# Editing a minibinder against a Clostridium RNA-binding protein

Our target is an RNA-binding protein from Clostridium: MEKKTFLDIFKDHDKNYISSIYEDIELCKNIEIPIYTKEFVTPDIYMNIKNSQSKLGVFVHGTGVFADCERKMLCFSTNTYETLDYDIHVVKIKNKSKFKDLKHKDYLGSIMALGVKRSLFGDLVVKGDACFVPMTRSVSQYVQDNLTTIGNCPCTIDRIDTSSEDIPKIEFEEKIIMVTSLRLDNVVPSICNMSRAKGTDLISNSSVLLNYLKCNRKDKLIEMKDTITIRGFGKYKINSIEGETSKGRIKLLIGKYI

We start from this minibinder: MKELIKEMKKLRKELGKFQEELFSGKYKIKTSKNKSDLKFVSKAKYQIVDFFRLLKKLDPDDIRKALKEIKKKLKEIKKEVK

Modelled complex:
């Protein structure tokens, strides 16, 4: 794939950033050694690069540590047998205040206030009195050395291994929906509790993302583990088929990202 | 330039092979020593990739010096685990 074609896929992103990713891909092809991005990409970048891997001439891998994570560090390779070794640690930020609960936005804001770019760390998962966030070794060290409070709340910092059992899962608001088929124009109206006509309008107006990419094909069949983002309603994971009704409608277990 | 690139690839491959031997438990050494050796090998592998990224910007003699230090340390570690 030519560099211009690659940049055009990502025209809404910073050109220098996207160009550096292309250079890493070309480097991987030239030296035949796995090449890791130094930053975590957003899921639309990951999905577009992954979908283009055959045209790029590399295998595309990614991890953001958490199951169902969105932000991922990428690795490009020319083979599938070499063990991948991402330079990622998980930072655990523990709230030491007895009087104030901290939310995702509080942790995010305090990390950003250190001058750490958003692309230098992955998804934030808050569980109990702690926030977990993947970072490279160098970024995690900088955060450990400089982050003493979240807002006005004192905190402590631990760095834990990505294989640790303490790594939390992303939580979802689960529910069952009933659909007549797995067509996007049947699933979207059911998620949103709206008419098929209104759901079809959302799809036609590019208000629906399938796996983080715009999808205006109303007859597109969804698959299990697909993510559907619907403007004004939220982001939903299609988890599993739970059976059929007596009238043959499909029961789907879905999870809304909280 | 071609000779430097060849040396860098060879050393990266040697580091990768040794890393797999350490993961597999081939050598009967203390867990703390094995963890320390894995950390060195991982750091050296990333450093060589960075040299590839910066090949036209860095002084080749600085790269050769760094490769020599990596080779020296790797040789010492290999003697210790045998």

Every structure and binding outcome here is computed, and none is measured.

## Trial 1: E20M + F52Y

E20M + F52Y is predicted to be damaging relative to the start. Binder helix 1 loses a negative charge and helix 2 gains a hydroxyl. Neither design docks reliably, so contacts cannot tell us why.

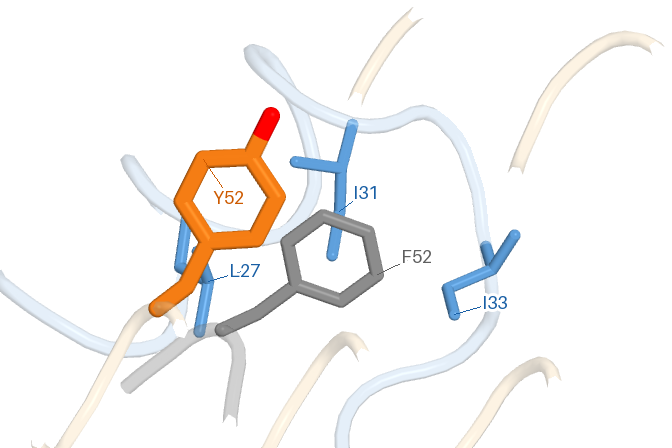
F52Y, old side chain gray and new orange, with target Leu27, Ile31 and Ile33 in blue. Dashes in these pictures mark polar contacts in a single prediction; the description keeps to bonds found in a majority of the models.

## Trial 2: Y46F + V49R

For Y46F + V49R, the predicted effect is also damaging. Helix 2 drops a hydroxyl and trades a small hydrophobic residue for a long, charged one. The binder's placement remains uncertain.

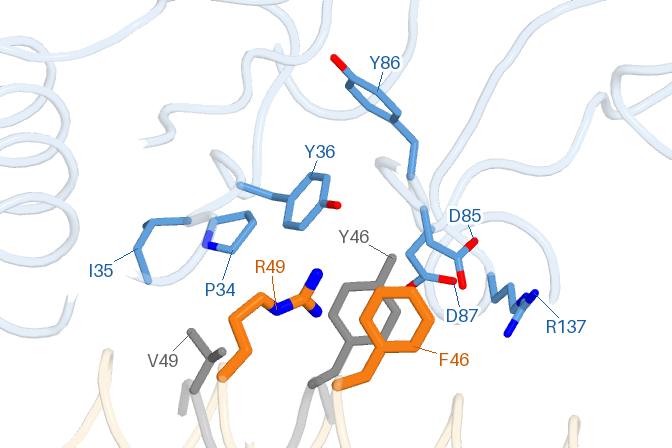
Y46F + V49R with target Ile35, Tyr36 and Asp87.

## Trial 3: Q19E + Y46Q

Q19E + Y46Q is predicted to be damaging. It adds an acid to helix 1 and removes a ring from helix 2, again with no dependable complex to interpret.

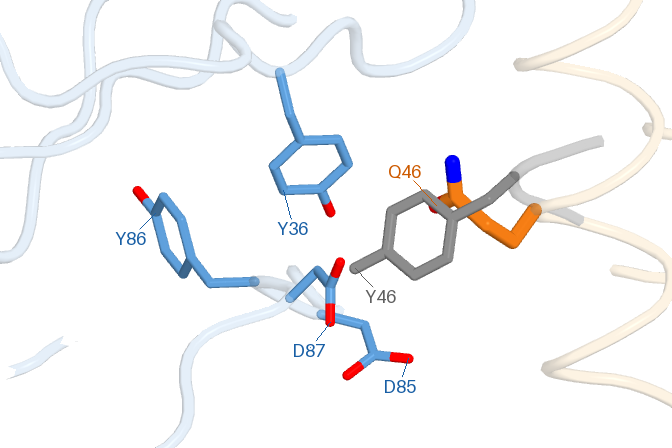
Y46Q with target Tyr36, Asp85 and Asp87.

## Trial 4: K13H + G16F + K39E

K13H + G16F + K39E is predicted to be advantageous, giving us the best design so far and an interface we can read. On helix 2, Glu39 forms a salt bridge with target Arg137, which lysine would presumably repel. On helix 1, Phe16 grazes target Thr83, while His13 makes no lasting contact. We cannot credit any one edit.

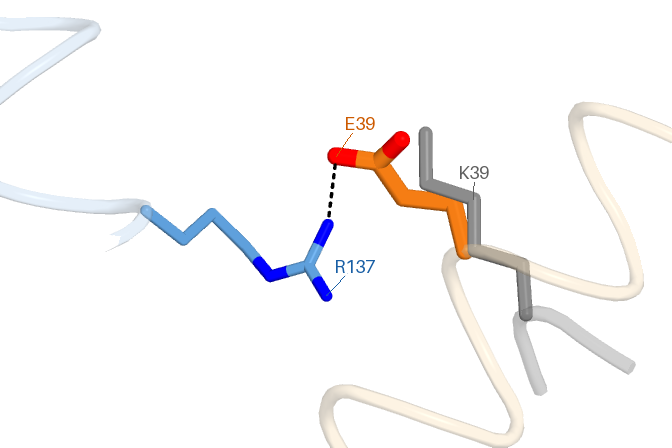
K39E with target Arg137.

## Trial 5: K9Y + Q19N

Adding K9Y + Q19N is predicted to be severely damaging. Beforehand, binder Lys9 rests against target Ile31 and hydrogen-bonds to its backbone, while binder Gln19 bonds to target Asp85. Afterwards, the binder has no reliable placement. Perhaps a rigid ring and a shorter amide cannot reproduce those helix 1 contacts.

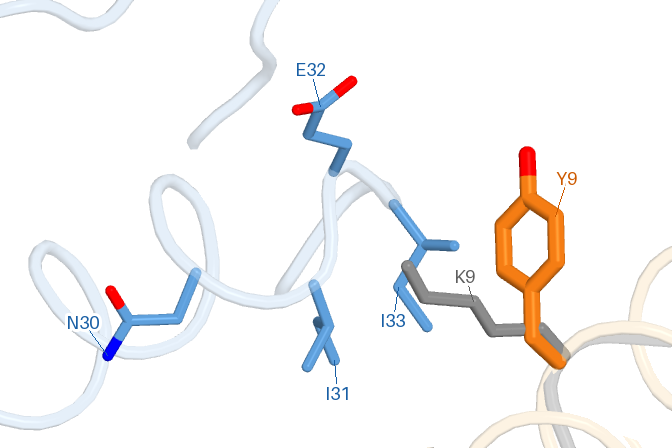
K9Y, laid onto the earlier design's pose, with target Asn30 through Ile33.

## Trial 6: I5M + K45Y

With I5M + K45Y, the predicted effect is strongly damaging. Binder Ile5 has no consistent partner, but Lys45 on helix 2 pairs with target Asp85. Tyrosine removes that positive charge, which may be why docking becomes uncertain again.

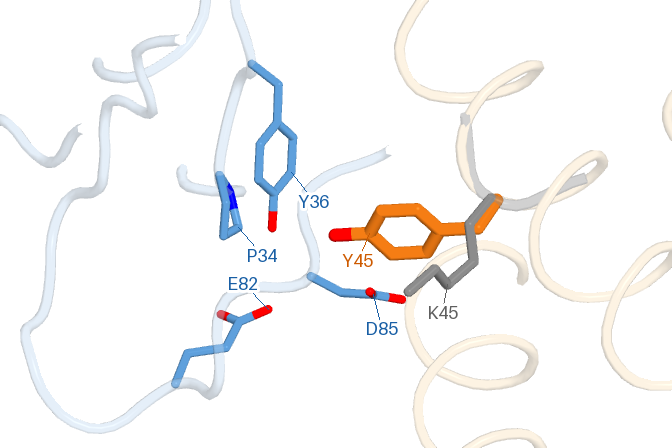
K45Y, laid onto the earlier design's pose, with target Tyr36 and Asp85.

## Trial 7: E20Q + Y46F

E20Q + Y46F is predicted to be highly advantageous, and we carry both forward. Binder Phe46 gives up tyrosine's hydrogen bonds to the target backbone and nestles against target Tyr36, Asp85, Tyr86 and Asp87. Binder residue 20 stops brushing target Thr83, and losing its charge may suit this acidic region. Elsewhere, binder Arg12 gains contact with target Pro34. Recall that Y46F loses alongside V49R in trial 2, so context seems to matter.

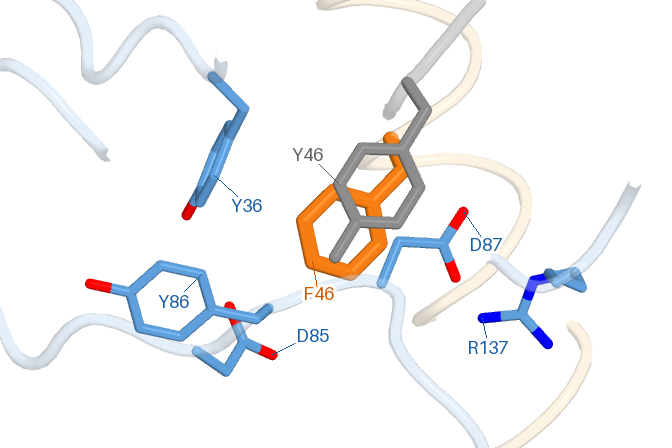
Y46F with target Tyr36 and Asp85 through Asp87.

## Trial 8: S42E + K43D

Next comes S42E + K43D, predicted to be severely damaging. Both new acids on helix 2 form salt bridges with target Arg137, which Ser42 and Lys43 already contact. But binder Glu39 loses its own bridge, and helix 1 loses contacts with target Pro34 and Glu82. The clustered acids may be competing for one arginine.

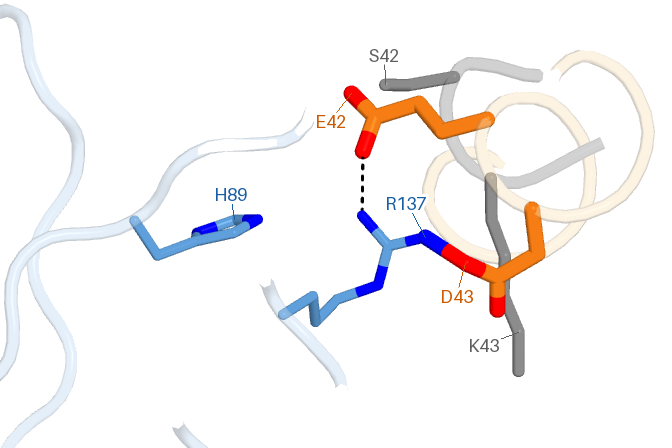
S42E + K43D with target His89 and Arg137.

## Trial 9: F46H + V49I + R53Y

F46H + V49I + R53Y is predicted to be damaging. Along helix 2, His46 bonds to the backbone of target Asp85 but leaves Tyr86, and binder residue 49 shifts from target Ile35 to Tyr36. Binder Tyr53 replaces a salt bridge to target Asp24 with a hydrogen bond and packing, possibly a poor exchange beside an acid.

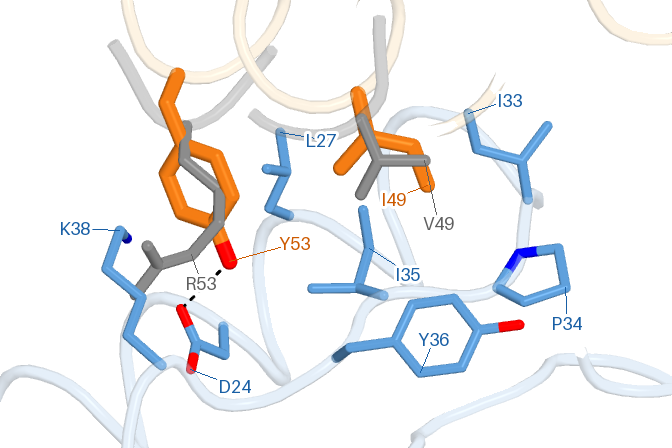
V49I + R53Y with target Asp24, Leu27, Ile35 and Tyr36.

## Trial 10: S42K + F46N

The predicted effect of S42K + F46N is strongly damaging. Binder residue 42 swaps its hydrogen bond to target Arg137 for a salt bridge with Asp85. Binder Asn46 only skims target Asp87, and binder Val49 leaves target Ile35. The lost packing plausibly outweighs the new charge pair.

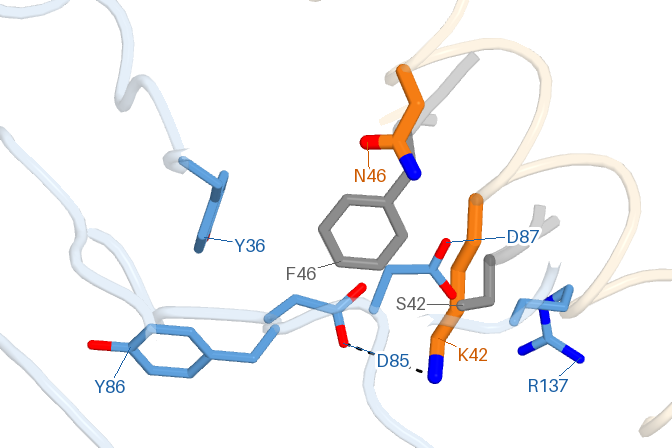
S42K + F46N with target Asp85, Asp87 and Arg137.

## Trial 11: E39L + F46W

E39L + F46W is likewise predicted to be severely damaging. Uncharged binder Leu39 cannot keep the salt bridge to target Arg137. The bulkier binder Trp46 reaches that arginine and bonds to the target's Asp85 backbone, but abandons Tyr36. Either loss could matter.

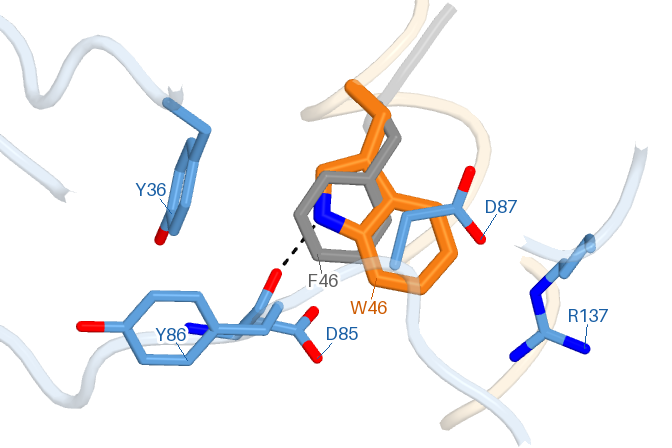
F46W with target Tyr36, Asp85 and Arg137.

## Trial 12: R12V + F23M

R12V + F23M is predicted to be advantageous and joins the best design so far. Binder Val12 keeps target Ile33 while surrendering arginine's contact with Pro34 and salt bridge to Glu82. Binder Met23 reaches target Thr83, where phenylalanine has no steady partner. Binder Lys9 and His13 now bond to the target backbone at Asn30 and Ile31, respectively, suggesting that helix 1 seats better.

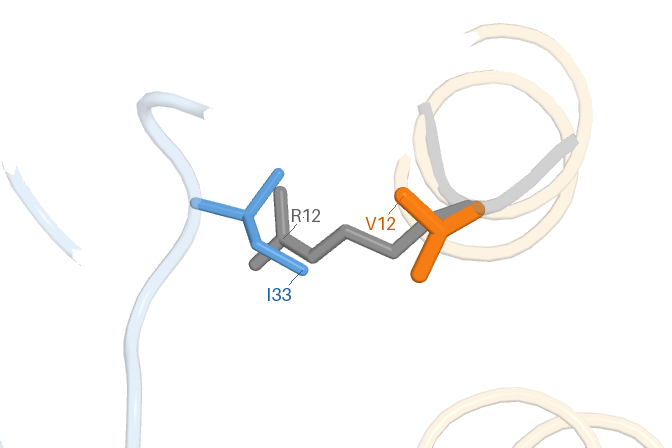
R12V with target Ile33, the old binder laid onto the new pose.

## Trial 13: F16H + E76K

F16H + E76K is predicted to be tolerated, with little change, and is not kept. Binder His16 still covers target Ile33 and Pro34, trading Tyr81 for a hydrogen bond to Glu82. Binder Lys45 loses its salt bridge, so gains and losses may cancel. Position 76, on helix 3, engages the target in neither design.

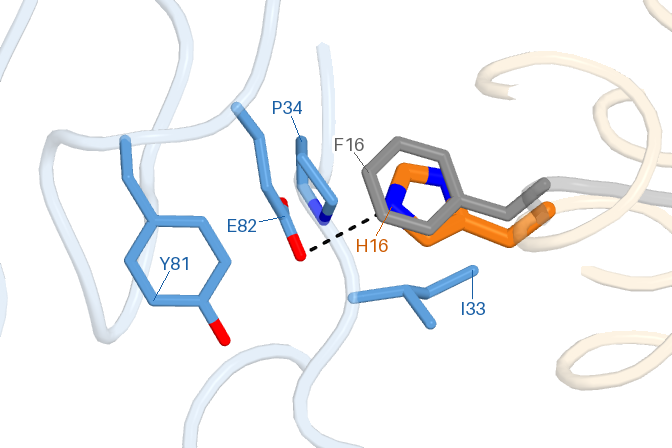
F16H with target Ile33, Pro34, Tyr81 and Glu82.

## Trial 14: Q19H + K43Y

For Q19H + K43Y, the prediction is neutral: tolerated, but not carried forward. Binder His19 preserves glutamine's hydrogen bond to target Asp85. Binder Tyr43 bonds to target Asp87 and His89, whereas lysine merely brushes Arg137. Binder Met23 loses target Thr83, perhaps offsetting those additions.

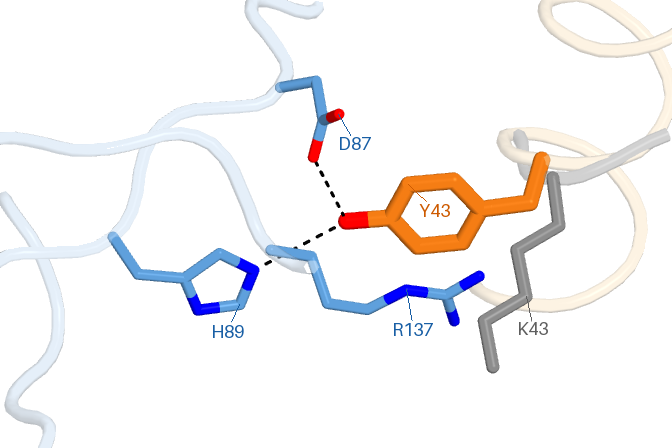
K43Y with target Asp87, His89 and Arg137.

## Trial 15: K9R + V12F + F16Y

K9R + V12F + F16Y is predicted to be damaging. Binder Phe12 spreads over target Ile33 and Pro34, while binder Tyr16 leaves them and bonds to the target backbone at Glu82 and Thr83. Binder residues 9 and 13 lose their bonds to the target backbone. The extra bulk may displace helix 1.

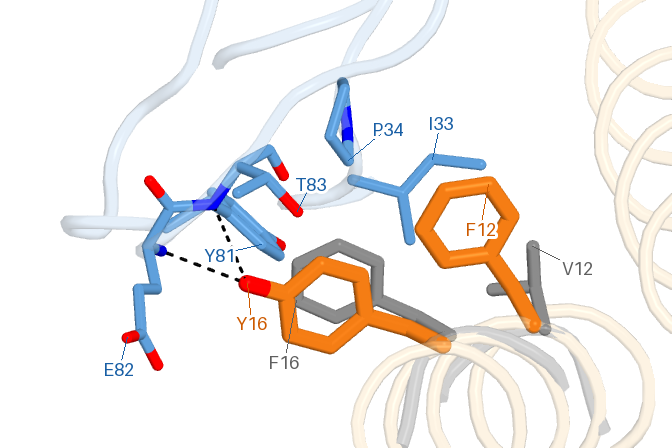
V12F + F16Y with target Ile33, Pro34 and Tyr81, the old binder laid onto the new pose.

## Trial 16: F46Q + D50R

F46Q + D50R is predicted to be tolerated without gain, so the best design so far stands. Binder Gln46 loses the ring's contact with target Tyr36 but hydrogen-bonds to Asp87. Binder Arg50 forfeits aspartate's salt bridge to target Lys38. The contacts don't readily explain why this costs so little.

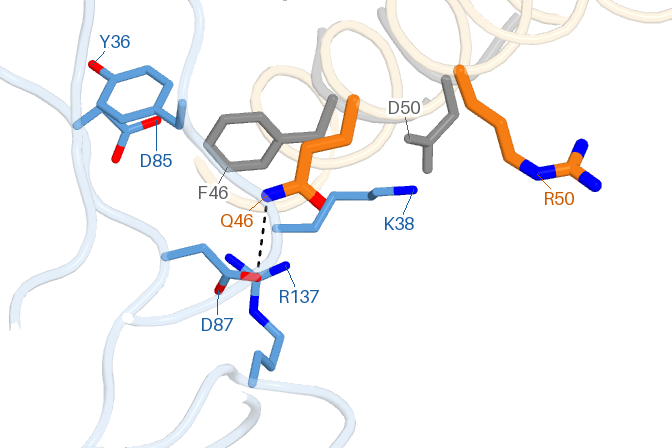
F46Q + D50R with target Tyr36, Lys38 and Asp87.

## Trial 17: K9Q + D50Y

With K9Q + D50Y, the predicted effect is damaging. Binder Gln9 still touches target Ile31 but lacks lysine's bond to the Asn30 backbone. Binder Tyr50 drops the bridge to target Lys38. Since trial 16 tolerates losing that bridge, position 9 is the likelier cause, though unproven.

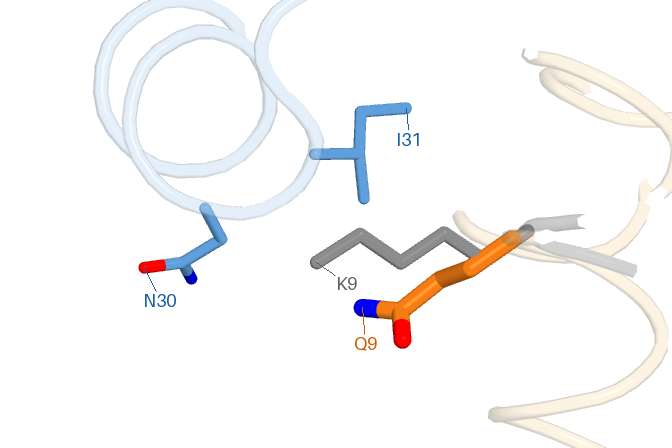
K9Q with target Asn30 and Ile31.

## Trial 18: V12L + F16M

V12L + F16M is predicted to be strongly damaging. Binder Leu12 retains target Ile33, and binder Met16 keeps Ile33 and Pro34 but misses Tyr81. Binder His13 loses its bond to the target backbone. Both replacements are hydrophobic, so shape probably matters here.

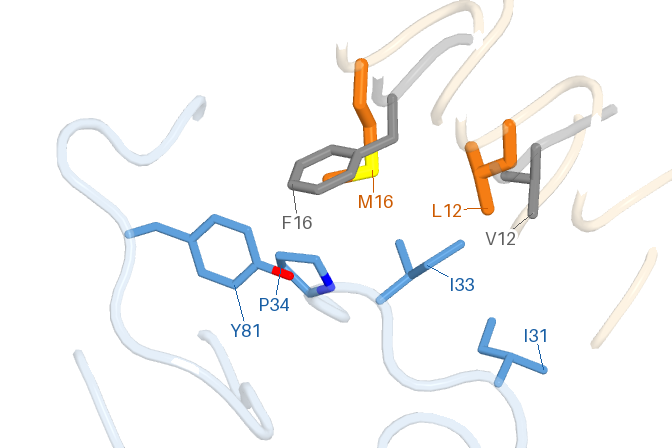
V12L + F16M with target Ile31, Ile33, Pro34 and Tyr81.

## The overall best design

The best design comes from trial 12 and carries R12V + K13H + G16F + E20Q + F23M + K39E + Y46F. Together, these edits are predicted to be highly advantageous over the start, with a confidently modelled interface.

Here is its sequence: MKELIKEMKKLVHELFKFQQELMSGKYKIKTSKNKSDLEFVSKAKFQIVDFFRLLKKLDPDDIRKALKEIKKKLKEIKKEVK

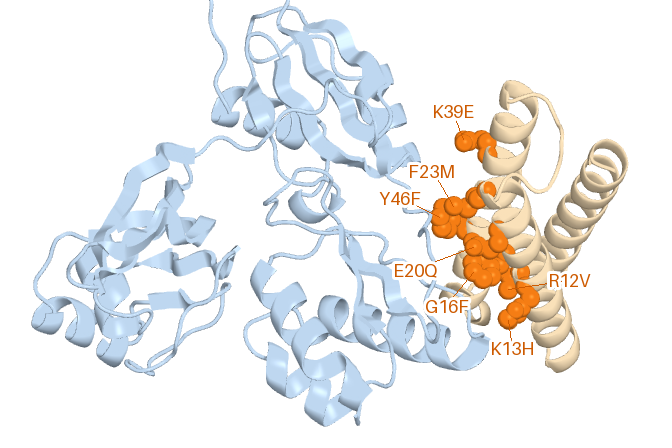
The final complex, target pale blue and binder pale orange, with changed side chains as orange spheres.

## What this target wants

On binder helix 1, the predictions favor Lys9 and His13 bonding to the target backbone, compact Val12 against target Ile33, and phenylalanine or histidine at 16 over target Ile33 and Pro34. Position 19 suits glutamine or histidine bonding to target Asp85, and the best design has neutral Gln20 and flexible Met23.

On helix 2, they favor Lys45 and Arg53 opposite target Asp85 and Asp24, hydrophobic Val49 against target Ile35, and Phe52 against target Leu27 and Ile31. Binder Phe46 suits target Tyr36 and Asp87, although glutamine is tolerated alongside D50R.

Because edits always come in groups, these preferences are inferences. The predictions argue against replacing binder Lys9 or Lys45, enlarging Val12, putting histidine, asparagine or tryptophan at 46, and crowding acids around target Arg137.